# A nanobody against the archaeal protein LFW35_00020

An arginine projecting from a β-strand was the most distinctive residue of this site on the archaeal protein LFW35_00020. The starting nanobody met its charge, its hydrocarbon stem and its backbone. All structures here were modelled, and every effect on binding is a prediction rather than a measurement.

Target: MRNIIKFLLESGLVGGAFSGKTGEYLVRLARWQIEERLGEKVAPPKKPEDSLLQKNMGAFVTLHAFKPRELRGCIGYIEPIMPLEKTVRECALHSAFGDSRFMPLEKSELSNTVVEVSVLTLPEIIEVKSPKEYLKKIEIGKDGLVLEAGHYRGVFLPQVPVEQKWNVEEYLCELCGKAGADADCWLAQDVKVYKFQTHIFSEEKPNGKVMKES

Starting nanobody: QVQLVESGGGLVQAGDSLRLSCAASGRNFSFYDMGWFRQALGKEREFVAVITALGGSTYYTDSVKGRFTISRDNAKNTVYLQMNSLKPEDTAVYYCARRDLFESGPMTSEENYHYWGQGTQVTVSS

Backbone model:
């Protein structure tokens, strides 16, 4: 038992795929990258020892104005195309300066800006003996899903079924539709369903304490 | 920047075999679905085959099933199309294409592939 738990913690598979230290670092890194671009003379955050920083992973950086609380920019790469550390740095710059919905962030806005980093985990196959087992292995609000039914693929992020107020069965049916397949395709034995999570870390207030939101 | 470069095309006789290769630049090749499409002269580009990122599943258009085999070597960032029992109807420019594993929709639709090679000509004489 202890060796399995240690292995899972070291691999990032148990409850803390992301340590609080790594999440805090990513949020500080995002803010630092924006500050550096704006000409602030601030030191980069201290990098923790975590191999996940070098793994290719998808991420989003979201900026909010703090008072009033409003979206100010949100850019991400869902594709895991580059190391997580680099992904966060690039998304920070794009969210601050390259989101076409907003003017580029100005230095005077920094004190009223809250930084959030969302990280997407790699999809893992959900092993089932029968389709009804999905209903017990999928958690609304936690699990994003990827479905493959033949050459059809459907994808939903974890927040979608919460926003839509779906139960797990509705989630799977809608996922089939998103793929372009029949709504009941998830009942077929040759269908594959994968789950992934988003881990969200956000400043409580501008340049404040970093909290894990999910 | 991602680049896809096809090779292995040429002129062959009906019944012959060819192996196409597509070398992908960039990182994390194993996280992309890789597809082959073809365009015969005067025709619209059509799906040929795909190998998925998740689980390595393969799918083929009906006219090539049993004759063509798609495969990938993630260590070499390369996808292959082994084409056996070639027919004059297989004559086309063959394109390698890449789509994101988080993309929804049918993998047979070219609109869901965001990076494309320049193509390699395959000509099958009778």
């Amino acid at each position: 038992m202890r060796n399995i738990i240690k292995f899972l913690l070291e691999s990032g598979l148990v409850g803390g795929a992301f340590s609080g230290k790594t999440g805090e670092y990513l949020v500080r890194l995002a803010r630092w990258q924006i500050e550096e671009r704006l000409g602030e003379k601030v030191a980069p955050p201290k990098k923790p020892e975590d191999s996940l920083l070098q793994k290719n992973m998808g991420a989003f950086v979201t900026l909010h104005a703090f008072k009033p609380r409003e979206l100010r920019g949100c850019i991400g790469y869902i594709e895991p195309i580059m190391p997580l550390e680099k992904t966060v740095r690039e998304c920070a710059l794009h969210s601050a300066f390259g989101d076409s919905r907003f003017m580029p962030l100005e230095k005077s806005e920094l004190s009223n800006t809250v930084v959030e980093v969302s990280v997407l985990t790699l999809p893992e196959i959900i092993e089932v003996k029968s389709p009804k087992e999905y209903l017990k292995k999928i958690e609304i609000g936690k699990d994003g899903l990827v479905l493959e039914a033949g050459h059809y693929r459907g994808v939903f992020l974890p927040q979608v079924p919460v926003e839509q107020k779906w139960n797990v069965e509705e989630y799977l049916c809608e996922l089939c539709g998103k793929a372009g397949a029949d709504a009941d395709c998830w009942l077929a034995q040759d269908v594959k369903v994968y789950k992934f999570q988003t881990h969200i870390f956000s400043e409580e207030k501008p340049n404040g304490k970093v909290m894990k939101e999910s | 920047q991602v680049q896809l470069v096809e090779s292995g095309g040429g002129l062959v006789q009906a019944g012959d075999s060819l192996r196409l290769s597509c070398a992908a630049s960039g990182r994390n090749f194993s996280f992309y679905d890789m597809g082959w499409f073809r365009q015969a002269l005067g025709k619209e580009r059509e799906f040929v085959a795909v190998i998925t990122a998740l689980g390595g599943s393969t799918y083929y258009t009906d006219s090539v099933k049993g004759r063509f085999t798609i495969s990938r070597d993630n260590a070499k960032n390369t996808v292959y199309l082994q084409m056996n029992s070639l027919k004059p109807e297989d004559t086309a420019v063959y394109y390698c294409a890449r789509r994101d594993l988080f993309e929804s929709g049918p993998m047979t639709s070219e609109e869901n592939y965001h990076y494309w090679g320049q193509g390699t000509q395959v000509t099958v004489s009778s």

Numbering runs sequentially along each chain, not by an antibody scheme, making that arginine Arg153. Each mutant was built from and compared with the incumbent, the best design so far. Mutated residues belong to the binder, and their contact partners to the target.

## Phe102Thr + Glu103Ser

In CDR3, Phe102 occupied a hydrophobic pocket formed by Ile78, Leu120, Pro123, Val146, Val155 and Phe196, while Glu103 grazed Arg153 and Val155. The mutant ranked far worse and could not be placed reliably. Threonine was probably too small and polar for that pocket.

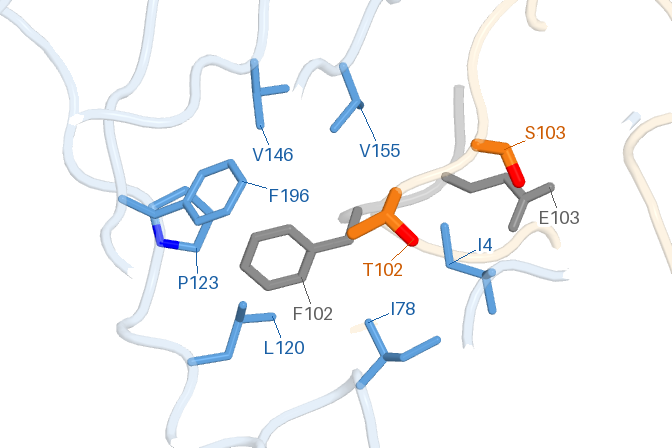
Phe102Thr + Glu103Ser with target Ile78, Val155 and Phe196, showing old side chains in gray, new ones in orange and target residues in blue. Throughout, dashed lines are the polar contacts of just the one model drawn; the text counts only contacts that most of the models share.

## Leu54Ile + Glu103Leu + Met107Ser

Leu54 in CDR2 rested against Pro123, Val146 and Tyr194. In CDR3, Glu103 made little contact, whereas Met107 lay across Glu148, His151 and Arg153. Predicted affinity decreased sharply, leaving no dependable binding geometry. Branching at 54 or lost surface at 107 may have spoiled the fit.

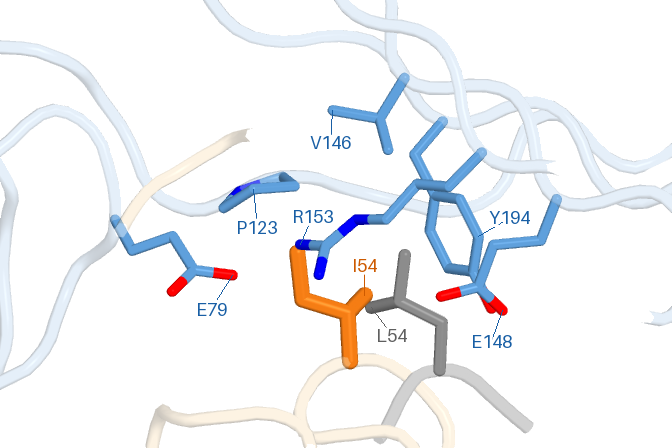
Leu54Ile beside target Pro123, Val146 and Tyr194.

## Asn28Ser + Leu54Met + Gly105Phe

Asn28 in CDR1 touched Asn56 and hydrogen-bonded to the Pro80 backbone, Leu54 met Tyr194, and Gly105 in CDR3 paired backbones with Arg153. This mutant came out far behind in the prediction, its placement uncertain. A ring at 105 could have obstructed the backbone pairing, though the mutations' effects were not separated.

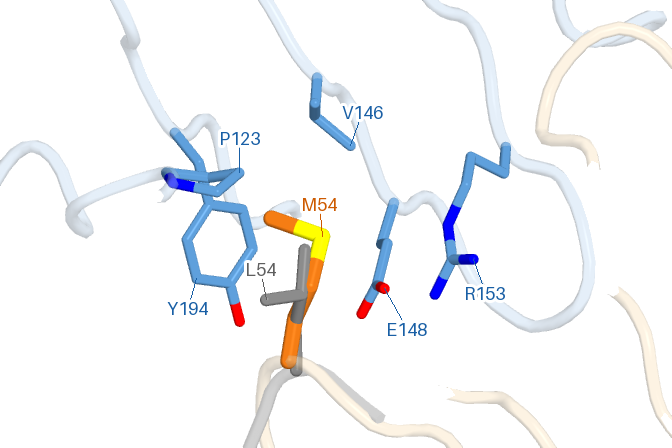
Leu54Met overlaid on the incumbent's pose, near target Pro123, Val146 and Tyr194.

## Ser104Lys + Thr108Phe

Within CDR3, Ser104 hydrogen-bonded to the Val155 backbone and leaned on Lys178, and Thr108 touched His151. The pair was predicted to be strongly deleterious, and no credible complex emerged. Lysine plausibly forfeited serine's short-reach bond while repelling Lys178.

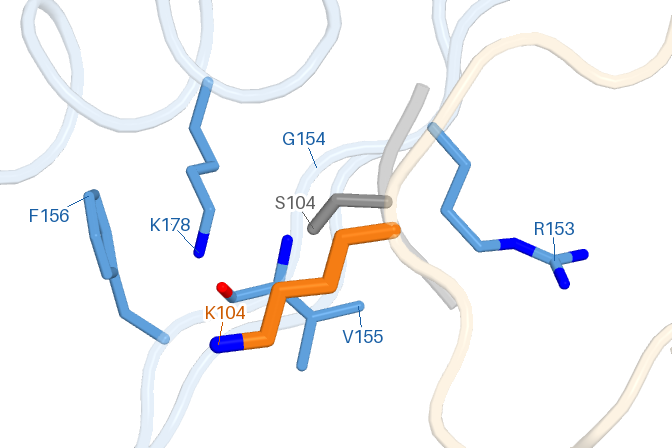
Ser104Lys overlaid on the incumbent's pose, near target Val155 and Lys178.

## Leu101Tyr + Gly105Leu

Leu101 in CDR3 contacted Pro123, and both it and Gly105 bonded through their backbones to Arg153. The modelled interface deteriorated severely and became ill defined. Added bulk at either position may have pushed the loop off the target's strand.

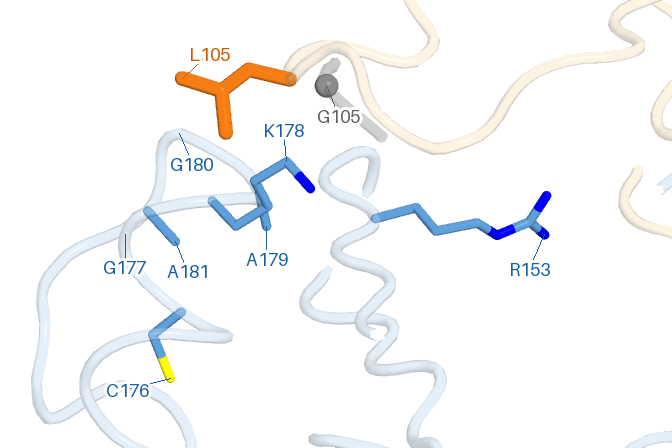
Gly105Leu overlaid on the incumbent's pose, near target Arg153, Lys178 and Ala179.

## Tyr59Gln + Met107Gly

Tyr59 in CDR2 covered Gly150 and His151, hydrogen-bonding to the former's backbone, while Met107 paired backbones with His151. The mutant ranked much worse, without a trustworthy orientation. Both mutations removed nonpolar surface, probably uncovering this target loop.

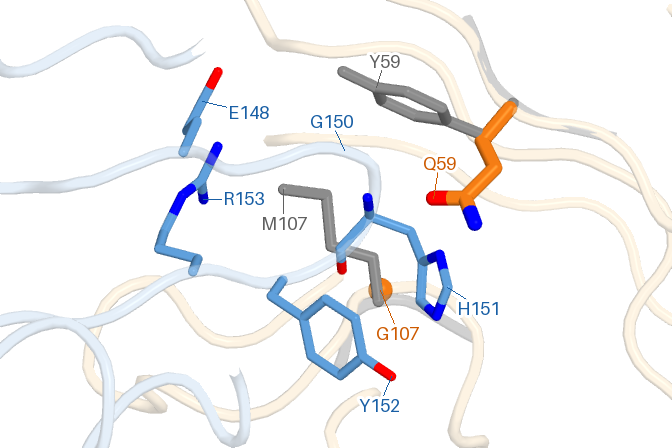
Tyr59Gln + Met107Gly overlaid on the incumbent's pose, near target Gly150 and His151.

## Tyr59Phe + Ser104Arg

Tyr59 and Ser104 hydrogen-bonded to the backbones of Gly150 and Val155, respectively. Predicted affinity decreased steeply, and the new contacts could not be determined. Losing the hydroxyls, or bringing a positive charge toward Lys178, could explain this.

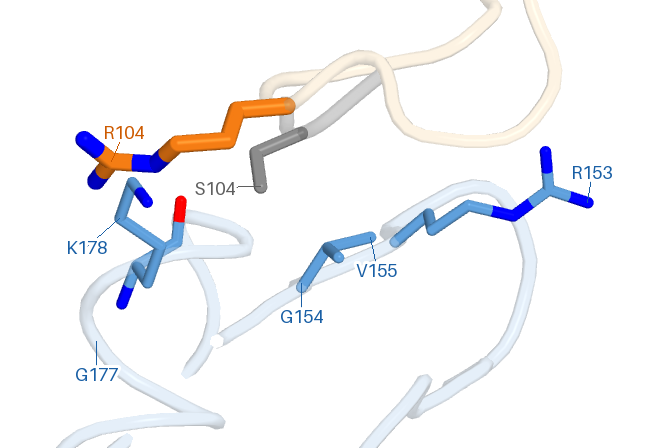
Ser104Arg overlaid on the incumbent's pose, near target Val155 and Lys178.

## Asp33Trp + Gly55Ala + Asp100Leu

Asp33 in CDR1 formed a salt bridge with Arg153, Gly55 in CDR2 brushed Tyr194, and Asp100 in CDR3 pressed against the like-charged Glu79. The combination was predicted to be highly deleterious and gave no reliable arrangement. Sacrificing the salt bridge and adding bulk may have outweighed any relief from repulsion.

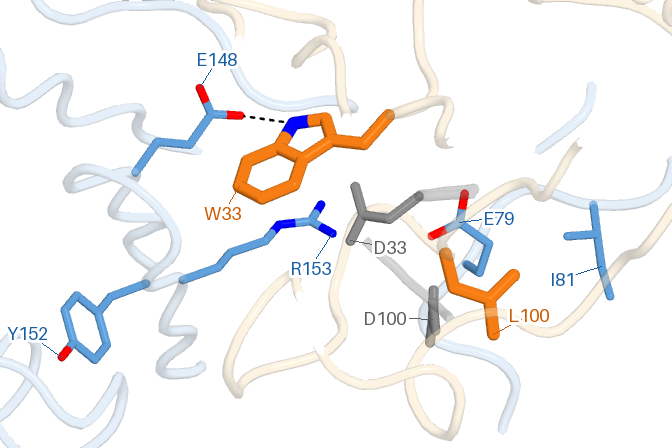
Asp33Trp + Asp100Leu with target Glu79 and Arg153.

## Leu101Tyr + Phe102Val + Ser104Asp

Leu101 adjoined Pro123, Phe102 filled the pocket, and Ser104 bonded to Val155. In the prediction the mutant came out far behind, with its position unresolved. Valine probably left the pocket underfilled, although either accompanying mutation could have contributed.

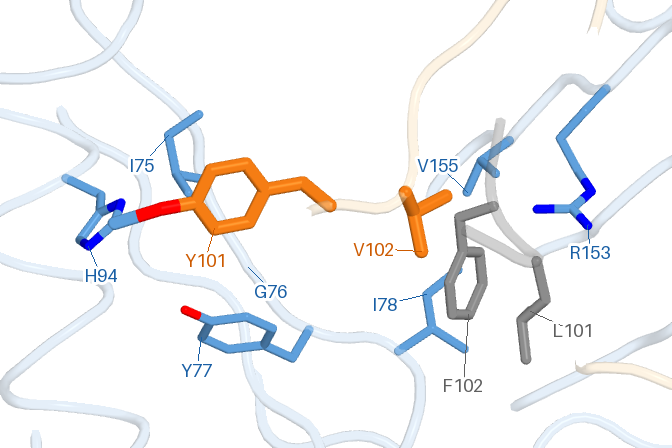
Leu101Tyr + Phe102Val with target Ile78, Arg153 and Val155.

## Gly55Ser + Asp100Gly

Gly55 scarcely reached Tyr194, and Asp100 held its negative charge beside Glu79. The modelled interface improved, and this mutant replaced the starting design as incumbent.

Ser55 hydrogen-bonded to Glu148 and touched Lys192, while Gly100 only skimmed Glu79 and Arg153. Elsewhere in the binder, Asn28 gained a bond to the Ile81 backbone, Ser57 lost its bond to Lys192, and Met107 lost contact with Glu148. The gain may have come from the new hydroxyl, from separating two acids, or from both.

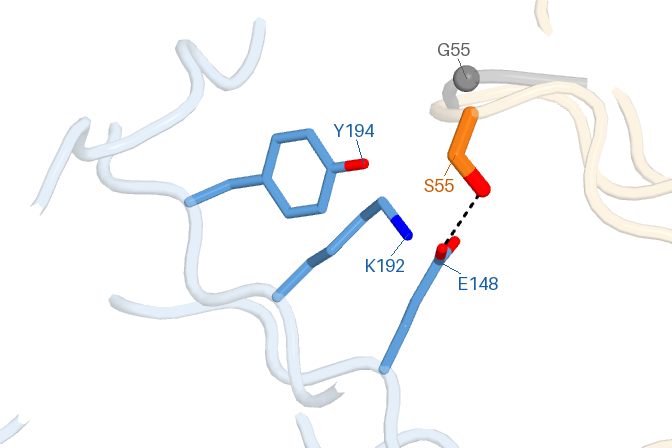
Gly55Ser beside target Glu148, Lys192 and Tyr194.

## Leu54Asn + Tyr59Phe

Leu54 now lay among Pro123, Val146, Glu148 and Tyr194, and Tyr59 still bonded to Gly150. Predicted affinity decreased greatly, and no convincing fit was found. An amide probably suited the largely nonpolar patch poorly, and phenylalanine lacked tyrosine's hydrogen-bonding group.

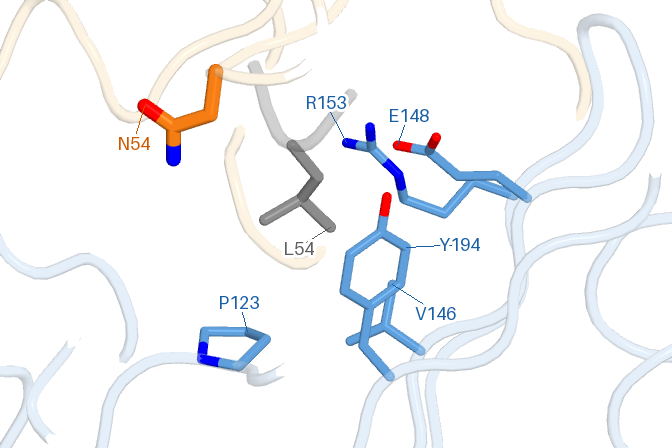
Leu54Asn overlaid on the incumbent's pose, near target Pro123, Val146 and Tyr194.

## Asn28Ser + Tyr32Phe

In CDR1, Asn28 hydrogen-bonded to Asn56 and the backbones of Pro80 and Ile81, while Tyr32 only grazed Glu79 and Ile81. The mutant ranked better and became the incumbent.

Ser28 kept the bonds to Asn56 and Pro80, Phe32 settled against Glu79 and Ile81, and the binder's Phe102 gained a backbone bond to Glu79. Removing the hydroxyl may have let the ring sit closer, but neither mutation was tested alone.

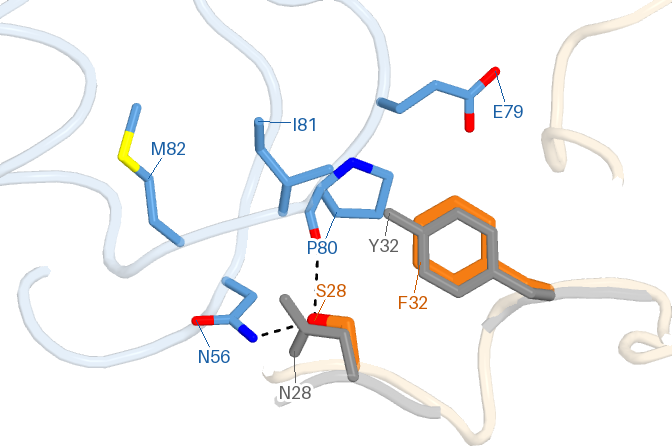
Asn28Ser + Tyr32Phe with target Asn56, Glu79, Pro80 and Ile81.

## Ser28Gly + Phe31Tyr + Leu101Ile

Ser28 bonded to Asn56 and Pro80, and its CDR1 neighbour Phe31 rested on Pro80 and Leu122. Leu101 touched Pro123 and made backbone bonds to Glu79 and Arg153. Together the mutations were predicted to be beneficial, and all were carried forward.

Tyr31 kept the ring contacts and took over the bond to Asn56, perhaps making the serine dispensable. Ile101 retained Pro123, and Gly100 now supplied a backbone bond to Arg153. The binder's Arg27 gained contact with Met82 and a salt bridge to Glu90. These gains apparently outweighed the binder's lost bonds to Glu79 and the withdrawal of its Leu54 from Val146.

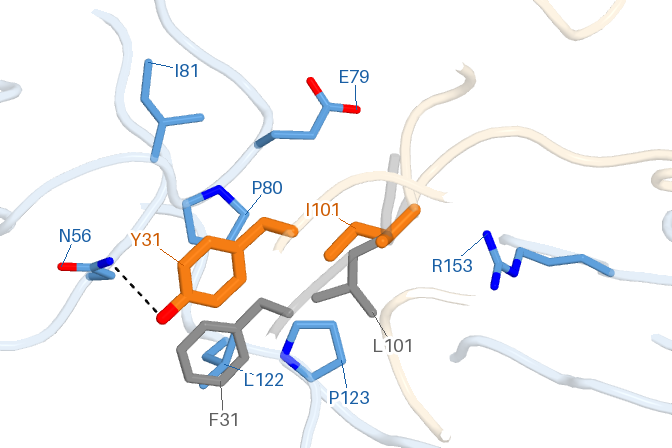
Phe31Tyr + Leu101Ile with target Asn56, Pro80, Leu122 and Pro123.

## Gly100Ser + Phe102Asp + Ser104Glu

Gly100 bonded to Arg153, Phe102 sat in its pocket, and Ser104 met Val155 and Lys178. The modelled interface deteriorated drastically, leaving the pose in doubt. The cost of burying a carboxylate among hydrophobic residues was a likely contributor.

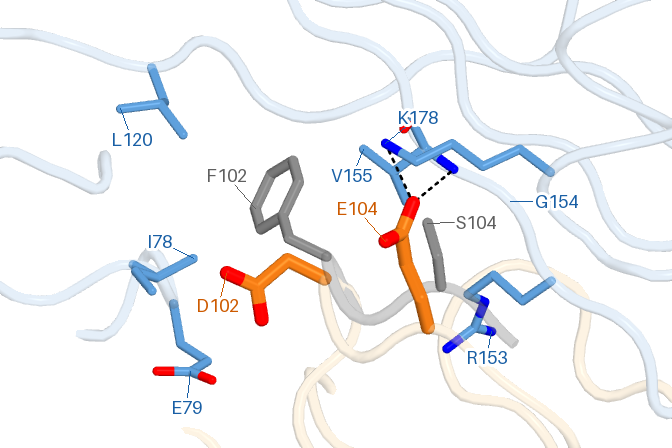
Phe102Asp + Ser104Glu with target Ile78, Leu120, Val155 and Lys178.

## Glu103Ile + Met107Leu

Glu103 lay at the fringe of Arg153 and Val155, while Met107 again spanned Glu148, His151 and Arg153. The pair was predicted to be neutral, so the incumbent stayed.

Ile103 remained peripheral, and Leu107 kept only the contact and backbone bond with His151. A backbone bond to Arg153 passed from the binder's Gly100 to Ile101. Leucine seemingly preserved enough of methionine's nonpolar bulk.

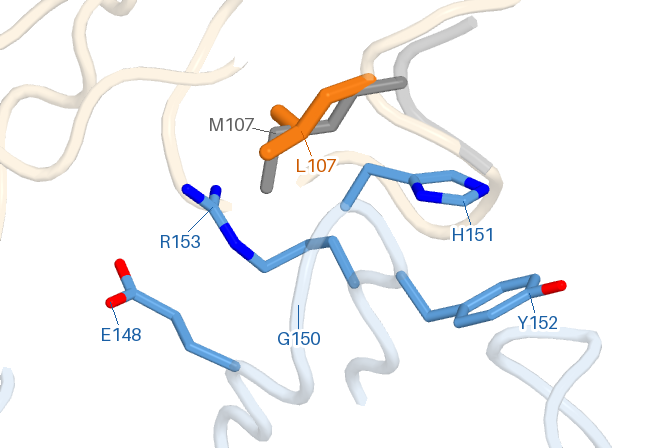
Met107Leu beside target Glu148, His151 and Arg153.

## Tyr31Asn + Gly105Phe

Tyr31 engaged Asn56, Pro80 and Leu122, and Gly105 paired with the Arg153 backbone. This mutant ranked far worse and could not be positioned with confidence. Losing a ring at 31 and crowding one into 105 were both plausible causes.

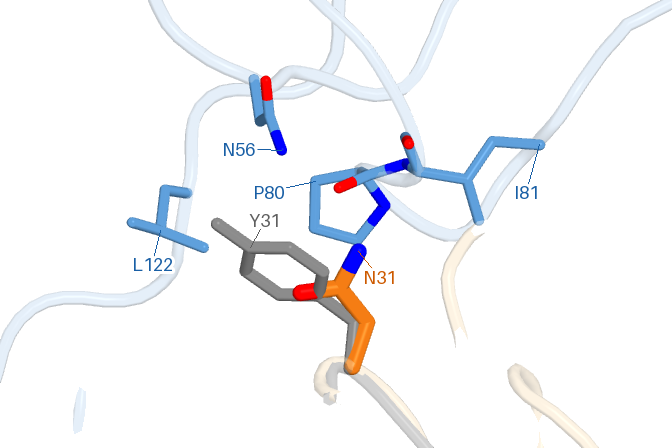
Tyr31Asn overlaid on the incumbent's pose, near target Asn56, Pro80 and Leu122.

## Ser55Asp + Tyr59Lys

Ser55 hydrogen-bonded to Glu148, and Tyr59 covered Gly150 and His151. A large decrease in predicted affinity followed, with no well-defined complex. Aspartate may have repelled Glu148, while lysine offered no flat face to the target loop.

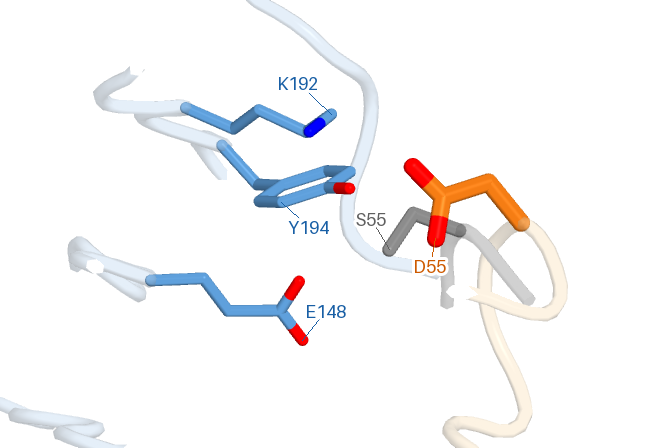
Ser55Asp overlaid on the incumbent's pose, near target Glu148 and Lys192.

## Asn28Gly + Phe31Tyr + Tyr32Phe + Gly55Ser + Asp100Gly + Leu101Ile

These accumulated mutations defined the best design, which ranked far better than the start and had a confidently predicted interface.

Final nanobody: QVQLVESGGGLVQAGDSLRLSCAASGRGFSYFDMGWFRQALGKEREFVAVITALSGSTYYTDSVKGRFTISRDNAKNTVYLQMNSLKPEDTAVYYCARRGIFESGPMTSEENYHYWGQGTQVTVSS

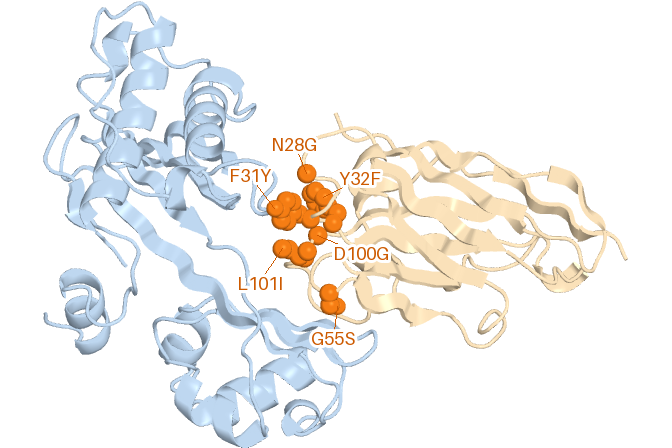
The final complex, with the target pale blue, the binder pale orange and side chains differing from the start as orange spheres.

## What the predictions favored

The predictions favored a CDR3 with Phe102 in the hydrophobic pocket, a small hydroxyl at 104, and Gly105 against the Arg153 backbone, with the binder's Asp33 answering that arginine's charge. Around this core they favored leucine at 54, serine at 55, tyrosine at 59, glycine at 100 and aliphatic bulk at 101 and 107. In CDR1, Tyr31 and Phe32 covered the target loop around Pro80, while Arg27 reached Glu90.

Mutants fared poorly when they shrank Phe102, enlarged Gly105, charged position 104, or replaced Asp33, Leu54 or Tyr59. Because mutations always came in groups, these preferences remained inferences. Together they argued against an underfilled pocket, a crowded backbone pairing, and like charges facing the target's Glu79, Glu148 or Lys178.